# Nanobody mutants against a DUF7673 domain-containing protein

Target, a DUF7673 domain-containing protein: MTKNEESLGKLFGAQLVKSLIDIQATKVLRRLVPAALCHTETGGVVGRLLLGLEDGEAHPFNLNDLRRLDPILQDECLLVIALDGTAMLKVRQRIERDDNGRVVWALLNSMWAPKQPNA

Starting nanobody, numbered sequentially along the chain: QVQLVESGGGLVQPGGSLRLSCAASGRTFRNYQMNWVRQPPGKGLEWVSGIRWTGSLTTYADSVEGRFTIIRDNDKKMVYLQMTSLKTEDTAVYYCARTGYFLRYLYYEGQGTQVTVSS

Predicted structure:
């Protein structure tokens, strides 16, 4: 029988946790979006992740691509995945509410959305 | 039981500096994001800063960014908040808090440490 030797402590209320989630999601995206707007291998990984979080059917994401990221950027990508799973707002909504956010979202699609084959 | 004990608060003049400390216990300290949360007099709680287990990934509320620095020492199980350019608006009780990988819950144990910024 294994006993947990650590107590979880006391909980702050749900409103503070929601505020933390909202603030951290905003700050993480303000770091990830500039990375995604670079024409680099790293920018492509981040960009495809952000598009995939909005619409995974249209923008499938290869999980193996996370291995190509340096540890800090990888942690930021994992954080945005976790935040997206618990937040009321989707990634696109969060990006679009920021200054010039609709232009940013359009640019991400232009740069990283899959191109359809020409018939 | 995870115990988080804050210290280092005090009375400072506006523009001054202060360093808060948080001593943690428990074998899984390195598995948590560590945070500072504050409660100004007569106001609700607000999240101030967070630091991931990597130590170099930090996030700050807009109101403190550029003035406060969060630091962790995983070997000593310590978290610090280096505060500079203090303002009267920074007057609050400051709490050390932890959350898990997916940011679902925010835990604390201590009574906080009082920071008073007064001209």
């Amino acid at each position: 029988m294994t006993k947990n030797e650590e107590s979880l402590g006391k909980l702050f209320g749900a409103q503070l946790v929601k505020s933390l989630i909202d603030i951290q999601a905003t700050k993480v995206l303000r770091r990830l979006v500039p990375a995604a707007l670079c024409h680099t291998e790293t920018g492509g990984v981040v960009g495809r992740l952000l598009l995939g979080l909005e619409d995974g059917e249209a923008h499938p994401f290869n999980l193996n691509d996370l291995r190509r990221l340096d540890p800090i950027l990888q942690d930021e990508c994992l954080l945005v995945i976790a935040l997206d799973g618990t937040a009321m707002l989707k990634v696109r909504q969060r990006i679009e509410r920021d200054d010039n956010g609709r232009v940013v979202w359009a640019l991400l699609n232009s740069m990283w959305a899959p191109k359809q084959p020409n018939a | 039981q995870v115990q988080l004990v804050e210290s280092g608060g005090g009375l400072v003049q506006p523009g001054g500096s202060l360093r808060l400390s948080c001593a943690a216990s428990g074998r899984t300290f390195r598995n948590y994001q560590m945070n500072w949360v504050r409660q100004p007099p007569g106001k609700g709680l607000e999240w101030v800063s967070g630091i991931r287990w990597t130590g170099s990934l930090t996030t700050y509320a807009d109101s403190v960014e550029g003035r406060f620095t969060i630091i962790r020492d995983n070997d000593k199980k310590m978290v610090y908040l280096q505060m500079t350019s203090l303002k009267t608006e920074d007057t609050a009780v400051y709490y050390c808090a932890r959350t898990g990988y997916f940011l679902r819950y925010l835990y604390y144990e201590g009574q906080g440490t009082q920071v008073t910024v007064s001209s």

All structures and binding effects here are computed, not measured.

## Mutant 1

What is mutating the binder's asparagine 35 to tyrosine likely to do to binding?

Result: Likely diminish it greatly. Asn35 only grazes target Leu20, and with tyrosine no reliable binding pose emerges. The ring may be too bulky here. The starting design remains the parent.

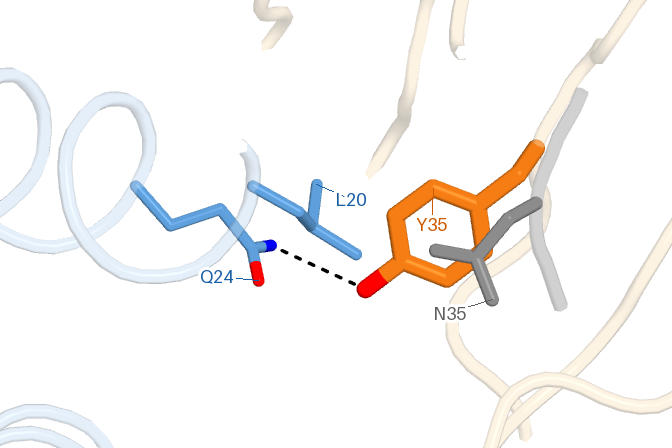
Asparagine 35 (gray) to tyrosine (orange), with target Leu20 and Gln24 in blue. Here and below, any dashes link polar atoms that lie close in one sampled model; the text follows the consensus of the predictions, so the two can differ.

## Mutant 2

How would you characterise the impact of serine 56 to arginine on the bound state?

Result: The bound state is predicted to be stabilised. Ser56 scarcely reaches target Ile72, whereas arginine lies against it, probably thanks to its long aliphatic stem. Binder Asp62 loses its salt bridge to target Arg30. This mutant becomes the parent.

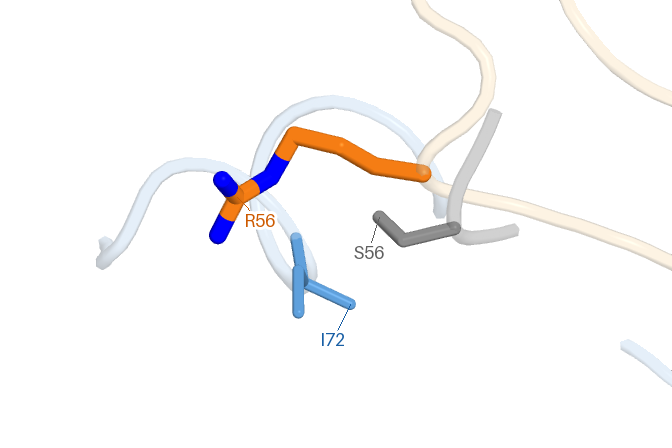
Serine 56 to arginine, with target Ile72.

## Mutant 3

Is arginine 56 to asparagine favourable or unfavourable for binding?

Result: Strongly unfavourable, by prediction. Arg56 rests on target Ile72, but the mutant cannot be placed with confidence. Shorter reach alone does not explain so large a drop, since serine is short too.

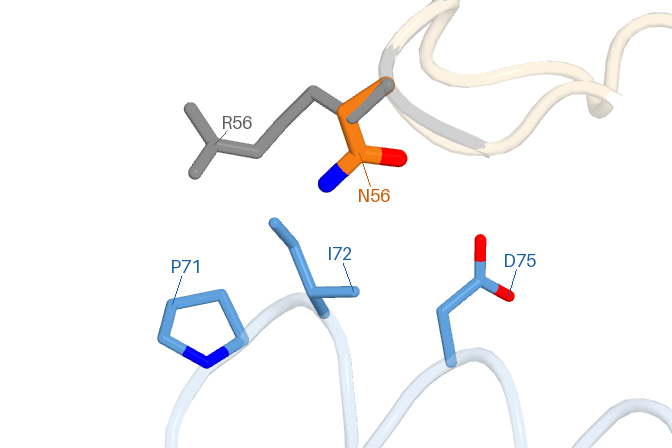
Arginine 56 to asparagine, laid onto the parent's pose, with target Pro71, Ile72 and Asp75.

## Mutant 4

What is the net effect on binding of mutating both arginine 98 to lysine and tyrosine 101 to phenylalanine?

Result: A predicted net gain. Lys98 gives up arginine's hydrogen bond to the backbone of target Leu8. Tyr101 has no steady partner, but Phe101 and its neighbour Phe102 both settle on target Ala82. Elsewhere, binder Asp62 regains target Arg30, and binder Arg56 leaves target Ile72.

A ring without a hydroxyl may better suit the nonpolar surface, though neither mutation can be credited alone. Both are carried forward.

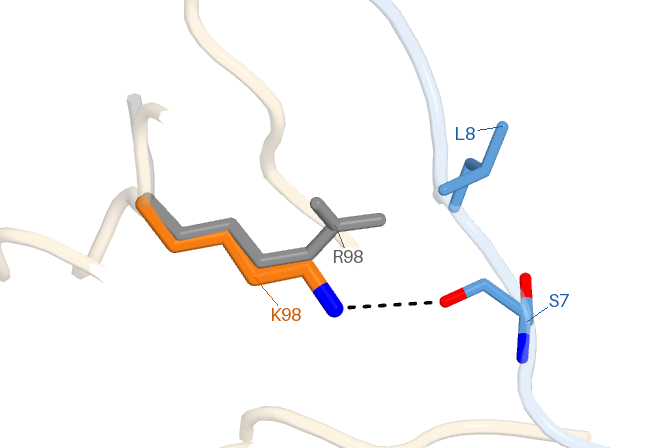
Arginine 98 to lysine, with target Ser7 and Leu8.

## Mutant 5

What is tyrosine 105 to arginine likely to do to binding?

Result: Likely enhance it. Both side chains lean on target Leu11, so the local contacts do not explain the gain. Binder Arg56 returns to target Ile72, while binder Asp62 again loses target Arg30. This mutant is the new parent.

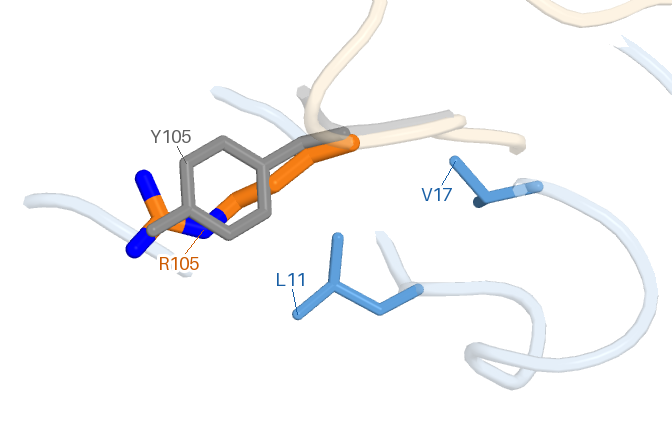
Tyrosine 105 to arginine, with target Leu11 and Val17.

## Mutant 6

How does leucine 103 to valine affect the bound state?

Result: Its predicted stability is essentially unaltered. Valine keeps leucine's contacts with target Leu20 and Leu83 and adds Ile21, while binder Tyr108 loses target Leu11. Either aliphatic side chain seems to suit this hydrophobic patch. The parent keeps leucine.

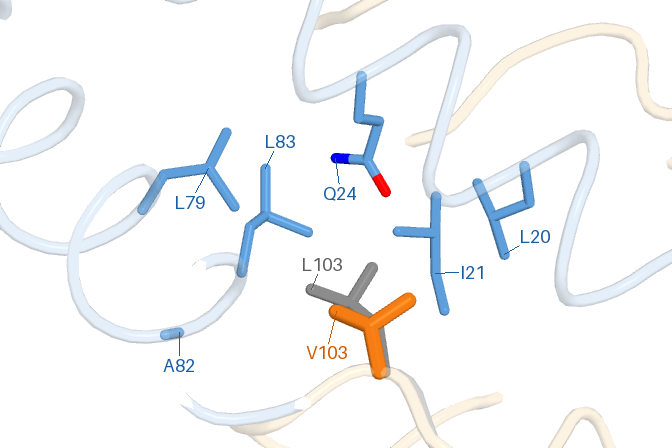
Leucine 103 to valine, with target Leu20, Ile21 and Leu83 among the neighbours.

## Mutant 7

Is arginine 105 to valine favourable or unfavourable for binding?

Result: Predicted to be unfavourable. Valine meets target Leu11 just as arginine and tyrosine do. Arginine's length or charge may matter, but the contacts leave the cause open.

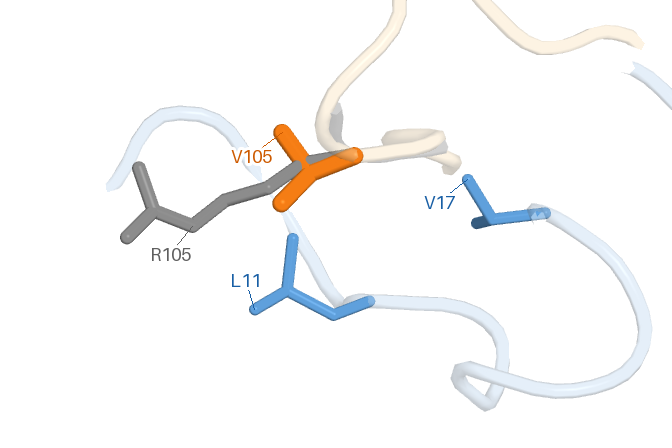
Arginine 105 to valine, with target Leu11 and Val17.

## Mutant 8

What is the net effect on binding of mutating leucine 106 to tryptophan?

Result: A predicted net loss. The backbone hydrogen bond and packing with target Phe12 survive, but the side chain trades target Leu16 for Val17, Leu20 and Gln24. Despite some gains elsewhere, binder Gln33, Val37 and Leu45 lose their respective interactions with target Gln24, Leu16 and Phe12. The large indole probably disturbs the surrounding fit.

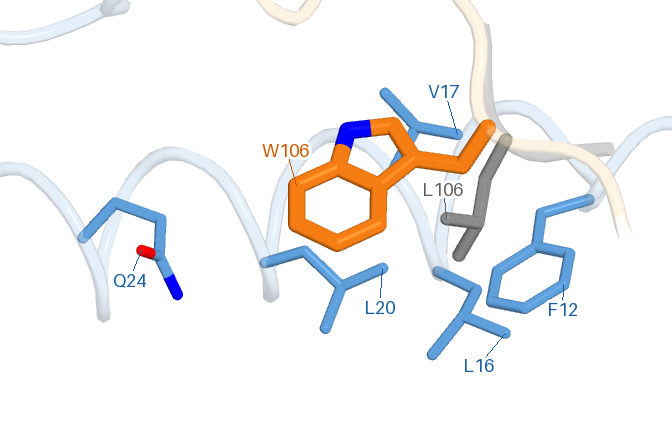
Leucine 106 to tryptophan, with target Phe12, Leu16, Val17, Leu20 and Gln24.

## Mutant 9

What is leucine 57 to phenylalanine likely to do to binding?

Result: Likely diminish it sharply. Leu57 sits against target Asp75, Glu76 and Leu79; the ring leaves Asp75 and reaches Lys27 and Val28. Binder Arg52 pairs with target Asp75, but binder Thr54 loses its hydrogen bond there and binder Arg56 leaves target Pro71. The added bulk seems to rearrange the loop's contacts.

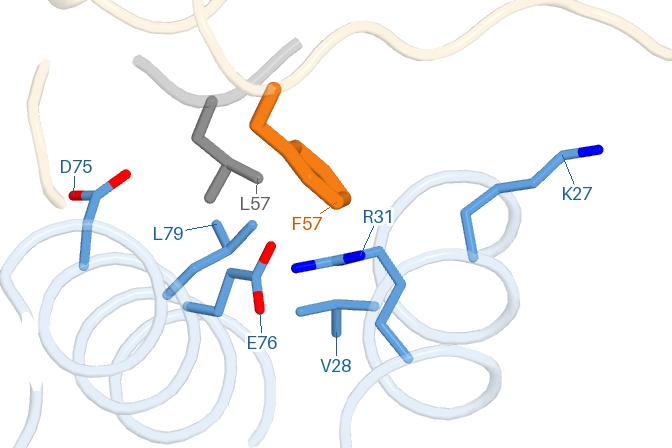
Leucine 57 to phenylalanine, with target Lys27, Val28, Arg31, Asp75, Glu76 and Leu79.

## Mutant 10

How would you characterise the impact of tyrosine 107 to asparagine on the bound state?

Result: Its computed stability is about the same. Tyrosine touches target Leu8 and Leu11, asparagine only Leu11, suggesting that the ring's contact with Leu8 adds little. The parent keeps tyrosine.

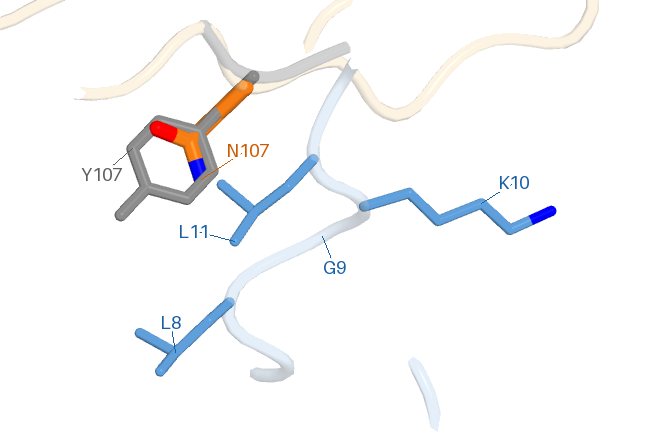
Tyrosine 107 to asparagine, with target Leu8, Gly9, Lys10 and Leu11.

## Mutant 11

Is leucine 106 to tyrosine favourable or unfavourable for binding?

Result: Predicted to be highly unfavourable. Tyrosine holds target Phe12, reaches Val17 and Leu20, and hydrogen-bonds to Gln24. However, both it and binder Val37 lose target Leu16, and binder Thr59 comes off target Gln24 and Lys27. As with tryptophan, new contacts apparently cannot replace leucine's fit.

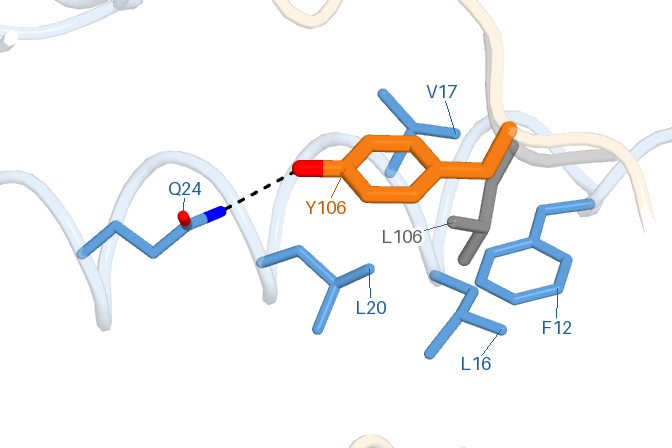
Leucine 106 to tyrosine, with target Phe12, Leu16, Val17, Leu20 and Gln24.

## Mutant 12

What is the net effect on binding of returning arginine 56 to serine?

Result: A computed net loss. In this parent, Arg56 lies across target Pro71 and Ile72 and forms a salt bridge with Asp75. Serine merely brushes Ile72. Binder Arg52 takes over the salt bridge, but binder Thr54 loses its hydrogen bond to Asp75. Reach and positive charge both appear useful here.

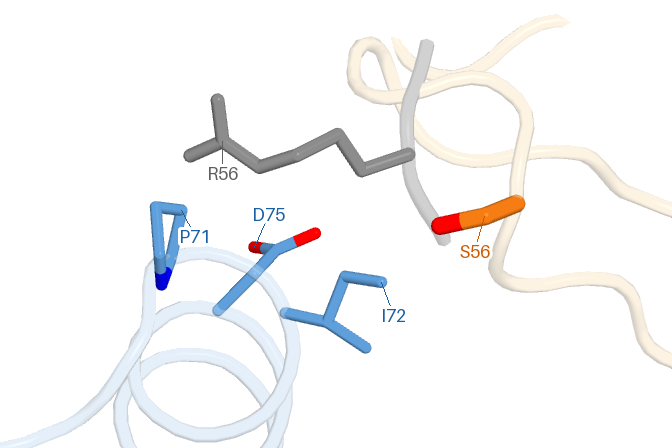
Arginine 56 to serine, with target Pro71, Ile72 and Asp75.

## Mutant 13

What is tyrosine 107 to methionine likely to do to binding?

Result: Likely nothing. Like asparagine, methionine keeps target Leu11 and lets go of Leu8, further evidence of a tolerant position. The parent is unchanged.

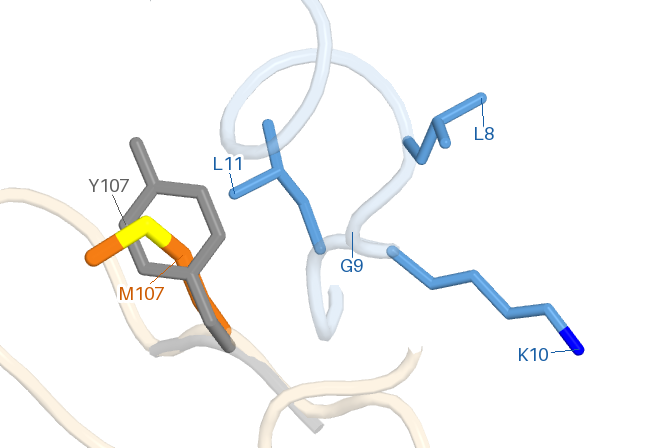
Tyrosine 107 to methionine, with target Leu8, Gly9, Lys10 and Leu11.

## Mutant 14

How does glutamine 33 to isoleucine affect the bound state?

Result: The modelled bound state is greatly destabilised. Gln33 hydrogen-bonds to target Gln24, whereas nonpolar isoleucine finds no lasting contact. Binder Thr59 bonds to Gln24 instead, apparently without compensating, and binder Arg56 slips off target Pro71 and Ile72.

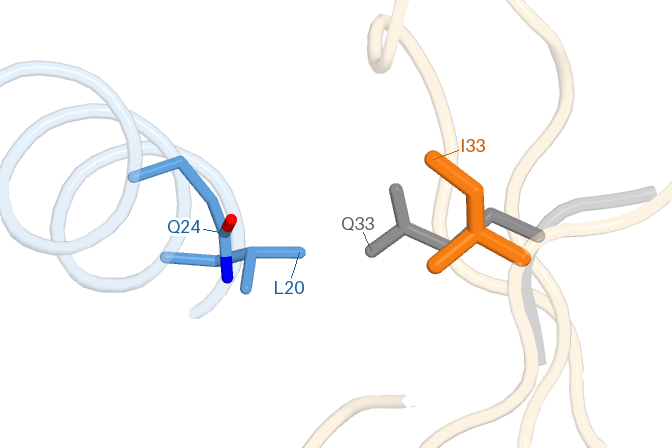
Glutamine 33 to isoleucine, with target Leu20 and Gln24.

## Mutant 15

Is arginine 52 to glutamate favourable or unfavourable for binding?

Result: Expected to be very unfavourable. Arg52 rests against target Leu79, while glutamate puts a negative charge near target Asp75. Repulsion plausibly explains why binder Arg56 also loses target Pro71 and Ile72, and binder Leu57 loses target Leu79.

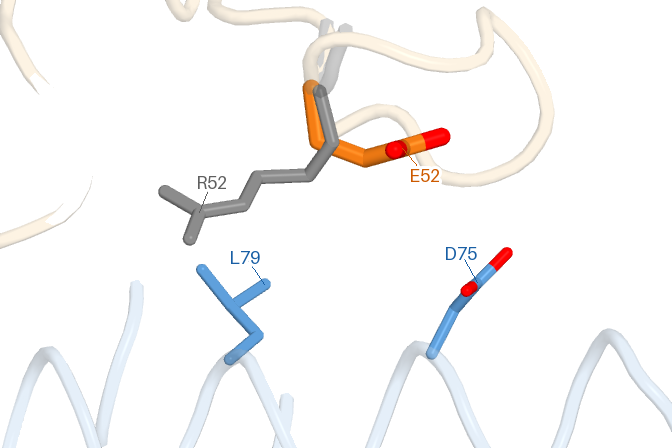
Arginine 52 to glutamate, with target Asp75 and Leu79.

## Mutant 16

What is the net effect on binding of mutating both glutamine 33 to glutamate and phenylalanine 101 to valine?

Result: A predicted net loss. Glu33 fails to keep the hydrogen bond to target Gln24, and Val101 hardly reaches target Ala82, where the parent's ring sits. Either loss could contribute; their effects cannot be separated.

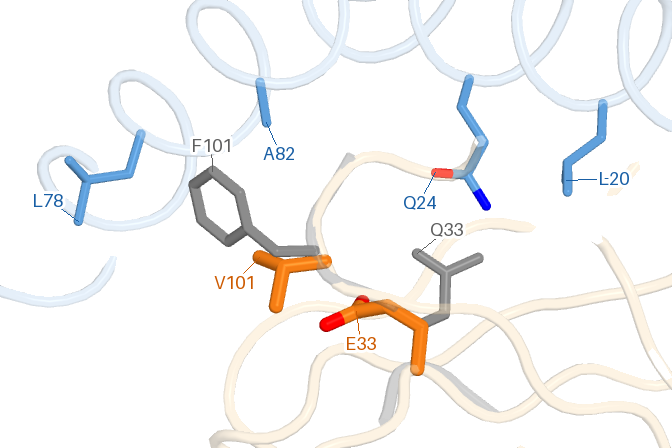
Glutamine 33 to glutamate and phenylalanine 101 to valine, with target Leu20, Gln24, Leu78 and Ala82.

## What this target wants

The best design is mutant 5: QVQLVESGGGLVQPGGSLRLSCAASGRTFRNYQMNWVRQPPGKGLEWVSGIRWTGRLTTYADSVEGRFTIIRDNDKKMVYLQMTSLKTEDTAVYYCAKTGFFLRRLYYEGQGTQVTVSS

It carries Arg56, Lys98, Phe101 and Arg105, has a confidently modelled interface, and is predicted to bind far better than the start.

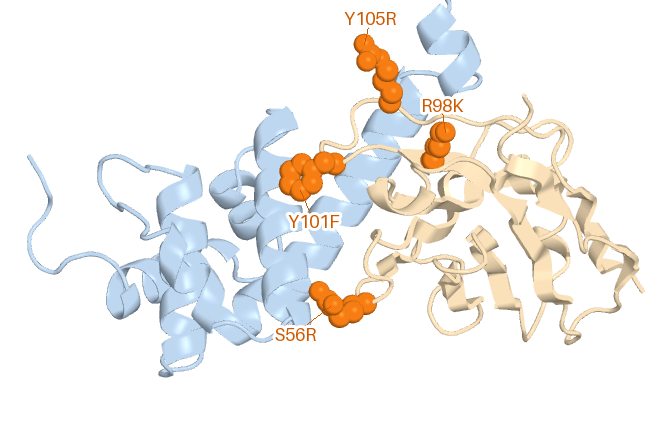
The final complex, with the target pale blue, the binder pale orange and side chains that differ from the start as orange spheres.

The predictions favour a binder that covers the target's hydrophobic Phe12, Leu16 and Leu20, here with Val37, Leu45, Trp47 and Leu106. Binder Leu106 and Tyr108 also form backbone hydrogen bonds with target Phe12 and Lys10. Of these binder positions only 106 is varied, and it prefers leucine to large aromatics.

Around target Asp75, the predictions favour arginine at binder positions 52 and 56, with leucine at 57. Elsewhere they favour glutamine at 33 to hydrogen-bond with target Gln24, arginine at 105 and, less certainly, phenylalanine at 101 against target Ala82. Binder position 103 accepts leucine or valine, and 107 accepts tyrosine, asparagine or methionine.

The binder residues to avoid most, by prediction, are isoleucine at 33, tyrosine at 35 or 106, glutamate at 52, asparagine at 56 and phenylalanine at 57.